The target was the ribosome-associated translation inhibitor RaiA from a Schekmanbacteria bacterium: MQVKIQGRQIELTEALKNHVNKKLEKLKKYTDNILNASVVLSVQKYRQFAEITVHVDDQIMIGKSETNDMYVSIDQCVEKIETQLKKRKARYHSSKKKETSEKKSSESIVEKS

The starting binder was a nanobody, numbered here sequentially along its chain: QVQLQESGGGLVQAGGSLRLSCTTSGLTATIESLSWFRQAPGEEREFVGAIVWSDGDTDYADSVKGRFTISRDNAKNTFYLQMNSLKTEDTAVYYCAALASPPDSGGILRNYWGQGTQVTVSS

The two are predicted to dock like this:
């Protein structure tokens, strides 16, 4: 997974970069096909903004969050992307089950894709 | 270069009051906001409240609203967290954090954190 992190008017400390990379690694448990992630971090007053864009196969998933703690904003972005990945996995599993059921007379295998 | 130092933590009985101080240094830094956070053992860090430097606007977490008040003393570069009607659930390490632009940064903002001060509320 290639990760690009950009700060807008905020310093990108090593702690922030490490936190981003650690949280993005959690997404691998939902799919092996994460191509890249783009992370934009910004601030205004006491509000901390994070936007994460993840490219999975032919899909783009986006999480945006604004809180009072940049680490929380990053975590919420990742959680929003996790939710999208869970829904994608559930729909994919449901489609495979329906497709397999329709083919049961000629095919013997039910496999995850 | 902004440096933060909390003080005023300690042991207090439930229903009591305590005032925390956050002294800022880095005389050339521009502070945009100051926030208070707390973290109990085994829990994630929790936002308590914030004050915006330019207009003095404040915001508080629902769990402390009406009991805690943030204020500032511009003459002393000091911010305060007044904690009233304390509960055992308020037991935590309290941190101040500033969003500030150090000199020579070209206006780039950085989050600065203090080392924390322990507040223990006993029943």
């Amino acid at each position: 997974m290639q990760v690009k992190i950009q700060g807008r008017q905020i310093e990108l400390t090593e702690a922030l970069k490490n936190h981003v990379n650690k949280k993005l690694e959690k997404l691998k448990k939902y799919t092996d096909n994460i191509l890249n992630a783009s992370v934009v971090l910004s601030v205004q007053k006491y509000r901390q903004f994070a936007e994460i864009t993840v490219h999975v196969d032919d899909q783009i998933m986006i999480g945006k969050s604004e809180t009072n703690d940049m680490y929380v904003s990053i975590d919420q972005c990742v959680e929003k992307i996790e939710t999208q990945l869970k829904k994608r996995k559930a729909r994919y599993h449901s489609s495979k089950k329906k497709e397999t059921s329709e083919k049961k007379s000629s095919e013997s295998i039910v496999e995850k894709s | 270069q902004v440096q933060l130092q909390e003080s005023g933590g300690g042991l207090v009985q439930a229903g009591g009051s305590l005032r925390l101080s956050c002294t800022t240094s880095g005389l050339t830094a521009t502070i945009e906001s100051l926030s208070w956070f707390r973290q109990a053992p085994g829990e994630e860090r929790e936002f308590v409240g914030a004050i915006v430097w330019s207009d003095g606007d404040t915001d508080y977490a629902d769990s402390v609203k009406g009991r805690f008040t943030i204020s500032r003393d511009n003459a002393k570069n000091t911010f305060y967290l007044q904690m009233n009607s304390l509960k055992t659930e308020d037991t935590a390490v309290y941190y101040c954090a500033a969003l500030a632009s150090p000199p020579d940064s070209g206006g780039i903002l950085r989050n600065y954190w203090g080392q924390g001060t322990q507040v223990t509320v006993s029943s």

The site had three parts. The target's K45–Y46 loop faced the binder's CDR1 and CDR2. The target's Q9–I10–E11 loop and its strand residues V43 and Q48 met CDR3, while target N68 and D69 lay against the framework. All structures and changes in binding described here were computed, and none was measured.

Round 1 made two CDR2 replacements, V52L and D59H, and predicted binding deteriorated relative to the starting baseline. V52 had rested against target K45 and Y46, and D59 had both packed against Y46 and hydrogen-bonded to it. The variant had no reliable pose from which to read new contacts. Larger side chains may have crowded the loop, though the two effects could not be separated.

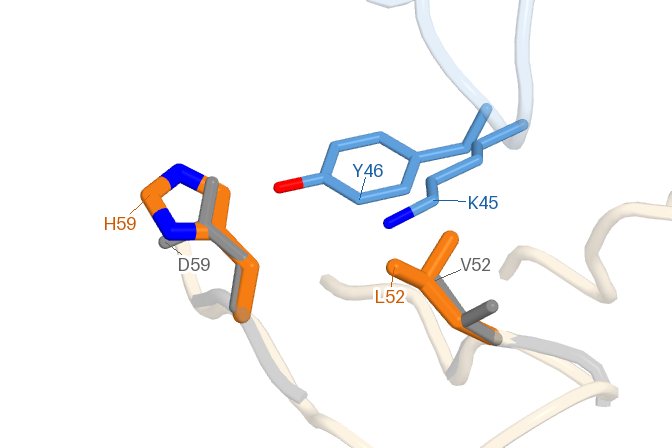
V52L and D59H laid onto the earlier pose near target K45 and Y46, with old side chains gray, new ones orange and target residues blue. Each close-up shows one of several predicted models, with close polar atoms joined by dashes; the discussion ignores those that don't recur across predictions.

In round 2, E32R in CDR1 hindered predicted binding. E32 had lain against target K45 and hydrogen-bonded to its backbone, whereas the arginine variant could not be placed with confidence. Putting a long, positive side chain beside a lysine was a plausible cause.

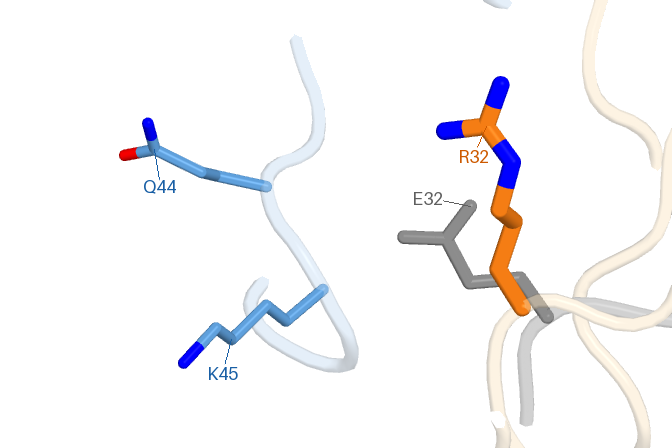
E32R with target Q44 and K45.

Round 3 tried D59W alone, a likely setback according to the prediction. The aspartate's packing and hydrogen bond with target Y46 gave way to an uncertain pose. Tryptophan can stack with tyrosine, but here its bulk probably did not fit.

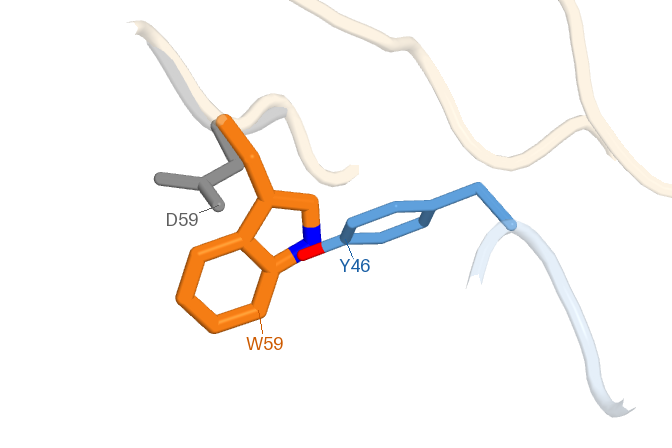
D59W laid onto the earlier pose beside target Y46.

The D59P variant of round 4 came out at about parity in predicted affinity. Proline still packed against target Y46 but could not make the hydrogen bond, and binder F37 lost contact with target D69. That hydrogen bond therefore seemed dispensable, and compact size looked more important than charge at position 59. The starting design remained the baseline.

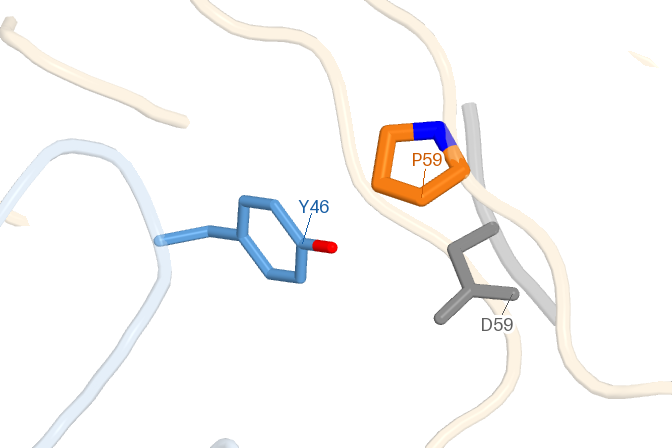
D59P beside target Y46.

Round 5 paired W53V with D57E in CDR2, and the pair was predicted to strengthen binding. Position 53 had no lasting contact with the target before or after. D57 had none either, but E57 formed a salt bridge with target K45, presumably because one extra methylene brought the carboxylate within reach. This was the more visible explanation, although neither replacement was tested alone. Both entered the baseline.

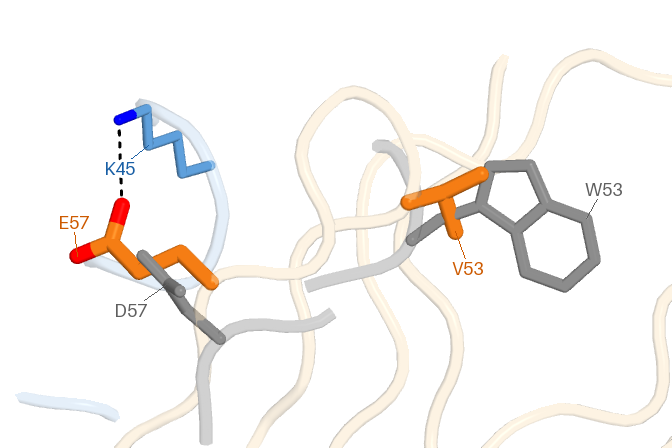
W53V and D57E with target K45.

With E32D, S33F and D59W in round 6, predicted binding fell far below the baseline. Binder E32 and S33 had each hydrogen-bonded to the backbone of target K45, while S33 and D59 had lain against target Y46. No dependable pose remained. D59W had already fared poorly alone, and a second aromatic ring at position 33 may have added to the crowding. The part played by E32D was unknown.

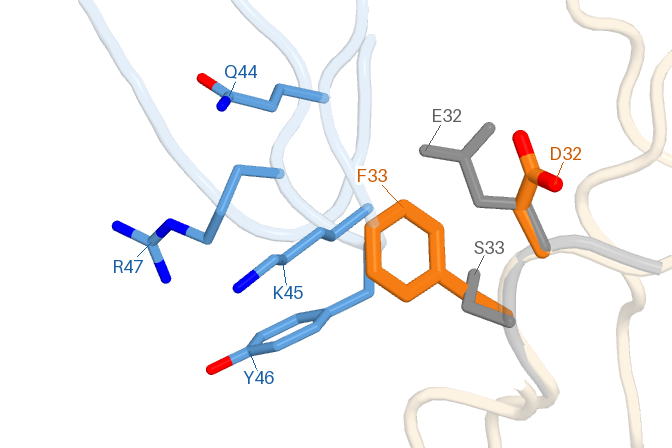
E32D and S33F laid onto the earlier pose near target Q44, K45, Y46 and R47.

Round 7 combined D55N, I108L and R110L, which together were about neutral for modelled binding. Position 55 lost a faint contact with target K45. In CDR3, L108 kept the isoleucine's contacts with target Q9 and E11 but not with I10, and L110 still lay against E11 without the arginine's salt bridge. That bridge was apparently not essential, unless another replacement made up for it. None of the three was kept.

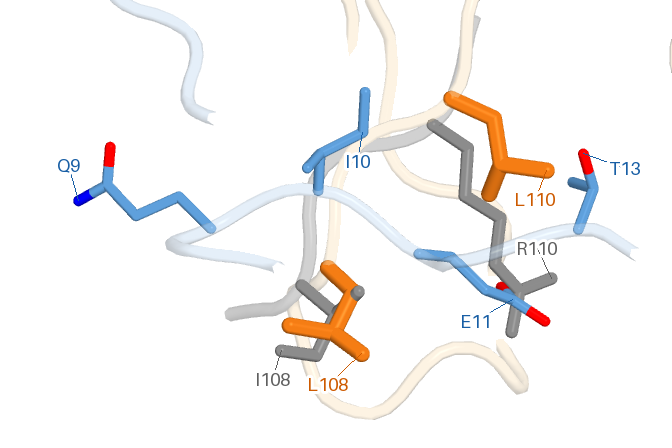
I108L and R110L with target Q9, I10, E11 and T13.

V52S, in round 8, was a predicted improvement. Serine packed against target K45 and Y46 as valine had, but its neighbors shifted. Binder D55 gained a salt bridge with K45, and E57 gained packing and a hydrogen bond with Y46. Meanwhile binder D59 lost its hydrogen bond to Y46, F47 lost contact with Y46, and F37 lost contact with target N68. The smaller side chain probably let the target loop settle closer to the acidic residues of CDR2. S52 joined the baseline.

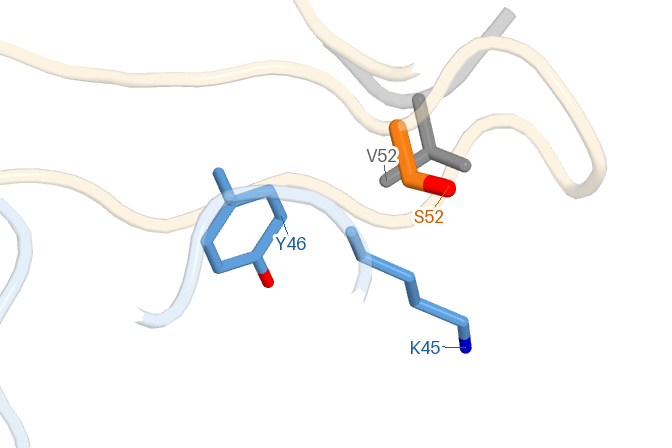
V52S with target K45 and Y46.

Round 9 introduced G107S in CDR3 and gave roughly the same predicted affinity. Glycine and serine both only grazed target Q9, so the added hydroxyl seemed to find no useful partner. The baseline kept its glycine.

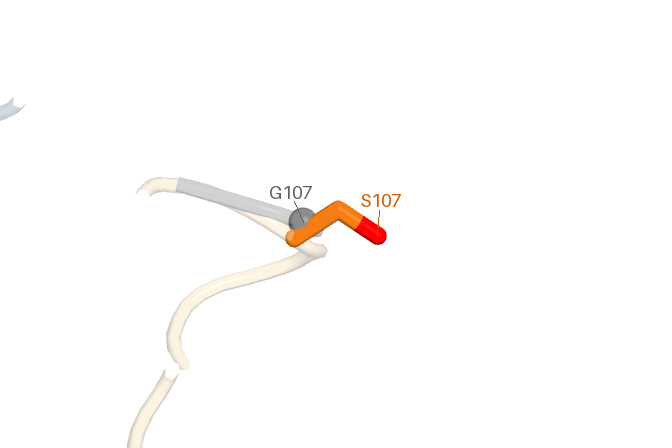
G107S, with no target residue close enough to be drawn.

In round 10, A50L with S52E was expected to weaken binding sharply. A50 had sat against target Y46, and S52 against both K45 and Y46, but the variant had no convincing pose. A glutamate near a lysine might attract it, yet both replacements added volume directly against the loop, which probably mattered more.

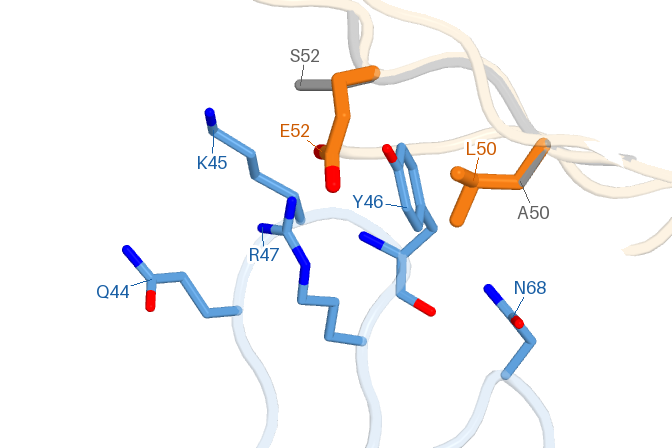
A50L and S52E laid onto the earlier pose near target Q44, K45, Y46, R47 and N68.

Round 11 made the CDR3 replacement N111Q, and predicted binding improved over the baseline. N111 had hydrogen-bonded to target Q48, whereas the longer glutamine only brushed it. The contacts did not explain the gain. Q111 was carried forward.

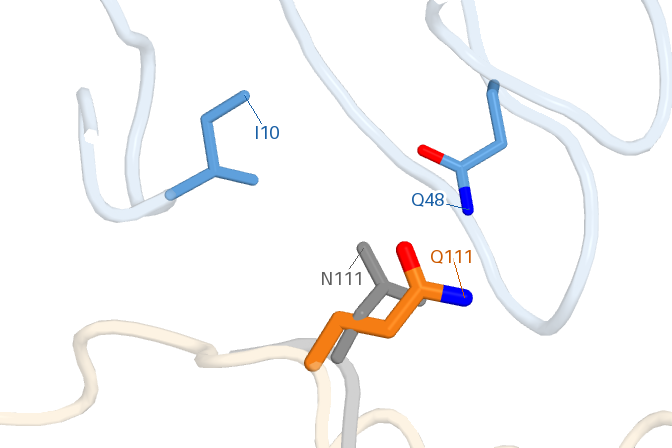
N111Q with target I10 and Q48.

The pairing of S33A and S52I in round 12 hindered computed binding. S33 had hydrogen-bonded to the backbone of target K45, and both serines had packed against Y46. The variant took a different pose, with I52 against target K86 and K87 and A33 just reaching target A90. Losing the hydroxyl at 33, adding bulk at 52, or both may have made the original site less favorable.

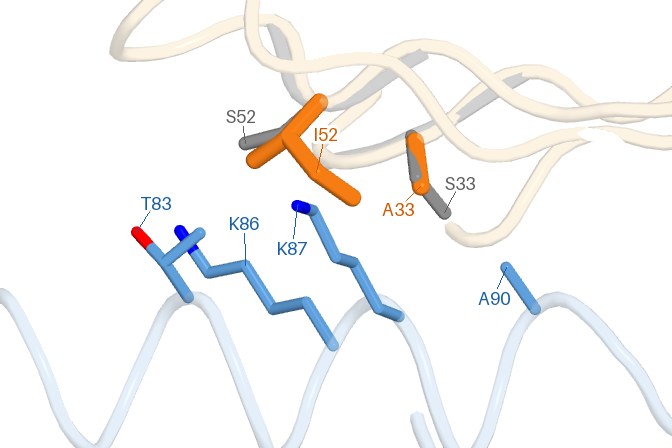
S33A and S52I, with the old binder laid onto the new pose near target T83, K86, K87 and A90.

Round 13 joined E57N to G107L, a large setback in the prediction. E57 had made a salt bridge with target K45 and packed against Y46. The shorter, neutral asparagine lost the bridge and kept only slight contact with Y46. L107, like glycine, hardly reached target Q9. The lost charge pair was the clearest explanation and agreed with round 5, but leucine could also have strained CDR3.

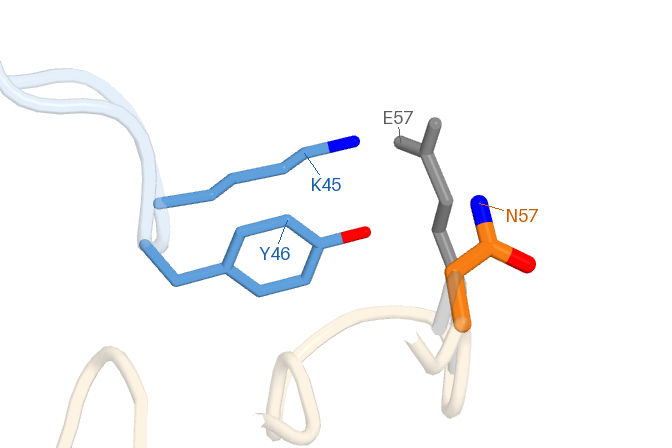
E57N with target K45 and Y46.

The round 14 variant, with A29S, S52G and L109I, showed a gain in predicted affinity. Position 29 made no stable target contact in either form. G52 retreated to light contact with target K45 and Y46, while binder S33 and D55 gained packing against K45 and binder E32 lost both its contacts with that residue. I109 kept the backbone hydrogen bonds to target Q9 and E11 and added packing against V43, and binder L99 came against target Q48. More room at 52 and a better hydrophobic fit at 109 were both plausible contributors, but neither was isolated. All three replacements entered the baseline.

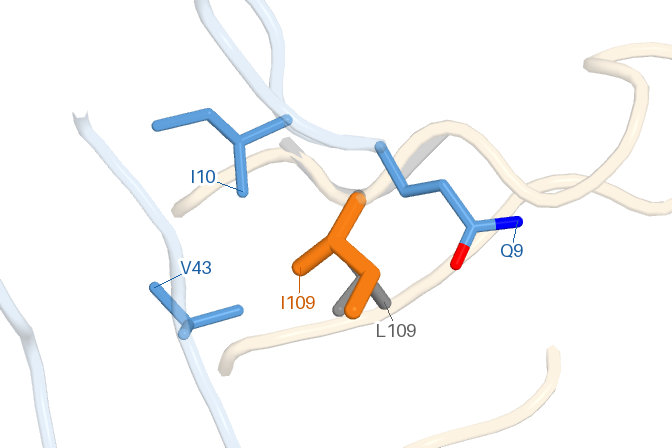
L109I with target Q9, I10 and V43.

Round 15 tested D55Y, L99F and Q111S, which were predicted to weaken binding greatly. D55 had packed against target K45 and formed a salt bridge with it, L99 had lain against target Q48, and Q111 had lightly touched Q48. The variant's pose was unresolved. Removing an acid beside the lysine and introducing two rings could each have been costly, so no single replacement could be blamed.

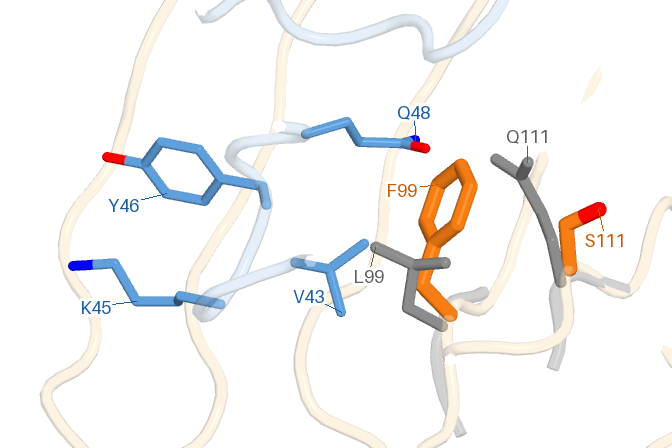
L99F and Q111S laid onto the earlier pose near target V43, K45, Y46 and Q48.

After S33L alone in round 16, predicted binding deteriorated steeply. S33 had hydrogen-bonded to the backbone of target K45 and fitted against both K45 and Y46, and with leucine no trustworthy pose emerged. Leucine is larger and has no hydroxyl. Together with the phenylalanine and alanine variants, this suggested that the position needed a small side chain able to hydrogen-bond.

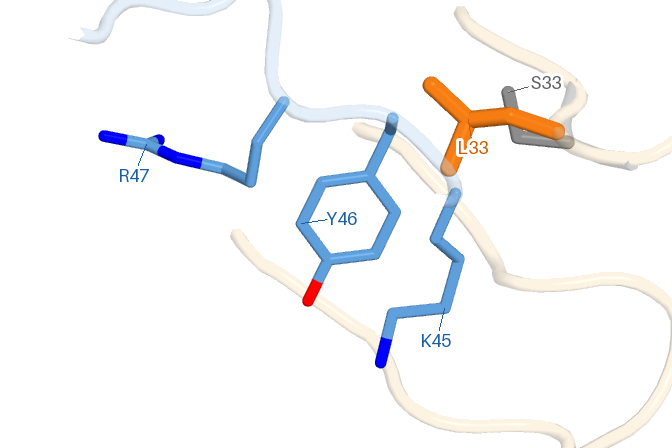
S33L laid onto the earlier pose near target K45, Y46 and R47.

In round 17, G52T, G107S and I109L together hindered modelled binding severely. T52 packed against target K45 where glycine had only grazed the loop. Binder S33 and D55 lost their packing against K45, and binder E32 regained its own. S107 still hardly reached target Q9, and L109 kept the backbone hydrogen bonds and the V43 contact. Since G107S had been neutral earlier and position 109 kept its contacts, suspicion fell mainly on the branched threonine displacing K45, though it was not tested alone.

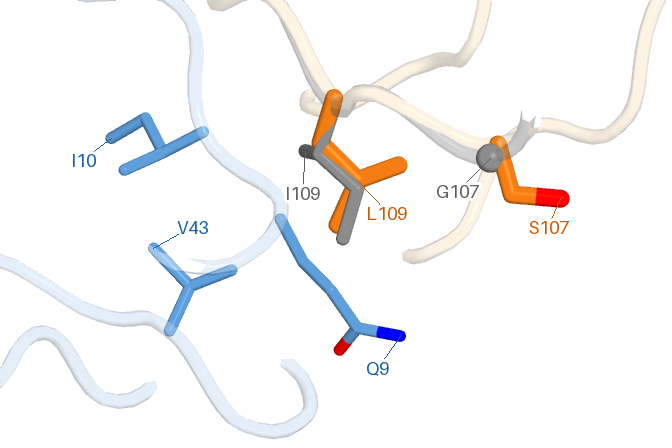
G107S and I109L with target Q9, I10 and V43.

I108Y, in round 18, was a likely setback for predicted binding. I108 had spanned target Q9, I10 and E11, whereas tyrosine touched only I10. Binder I109 picked up a contact with I10, which evidently did not compensate. A flat ring seemed to follow this stretch less well than an aliphatic side chain.

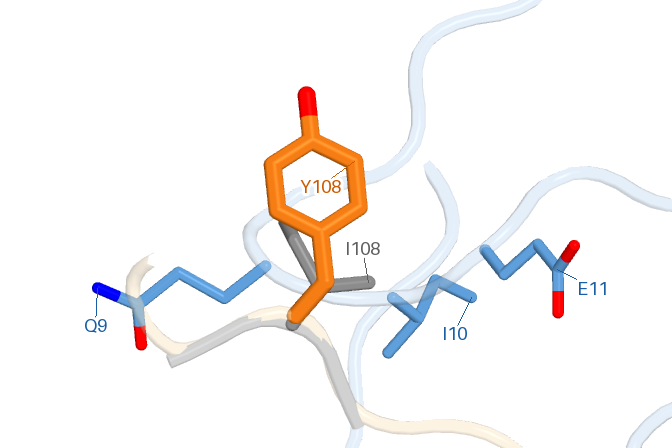
I108Y with target Q9, I10 and E11.

The best design overall was the baseline from round 14, carrying A29S, V52G, W53V, D57E, L109I and N111Q. It had a confidently modelled interface and was predicted to bind far better than the start: QVQLQESGGGLVQAGGSLRLSCTTSGLTSTIESLSWFRQAPGEEREFVGAIGVSDGETDYADSVKGRFTISRDNAKNTFYLQMNSLKTEDTAVYYCAALASPPDSGGIIRQYWGQGTQVTVSS

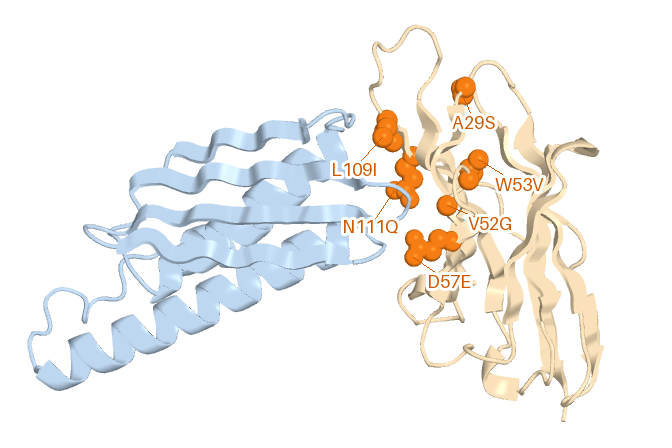
The whole final complex, with the target pale blue, the binder pale orange and side chains that differ from the start as orange spheres.

Overall, the predictions favored giving the target's K45–Y46 loop room and placing negative charge around it. That meant serine at binder position 33 for the hydrogen bond to the K45 backbone, serine or glycine at 52, and compact residues at 50 and 59 against Y46. Binder E57 and D55 supplied salt bridges to K45, with the evidence stronger for E57.

At the target's Q9–E11 loop, the predictions favored an aliphatic residue at binder position 108, and isoleucine or leucine at 109, pairing backbone to backbone and covering target V43. Glutamine was preferred to asparagine at 111 for reasons that remained unclear. Binder R110 paired with target E11 but appeared replaceable. Binder L99 against target Q48, F37 against D69 and F47 against N68 completed the interface, though none was varied alone.

The single replacements that lowered predicted binding were arginine at binder position 32, leucine at 33, tryptophan at 59 and tyrosine at 108. The combined rounds also argued, less firmly, against enlarging positions 50 and 52 or removing the charge at 57.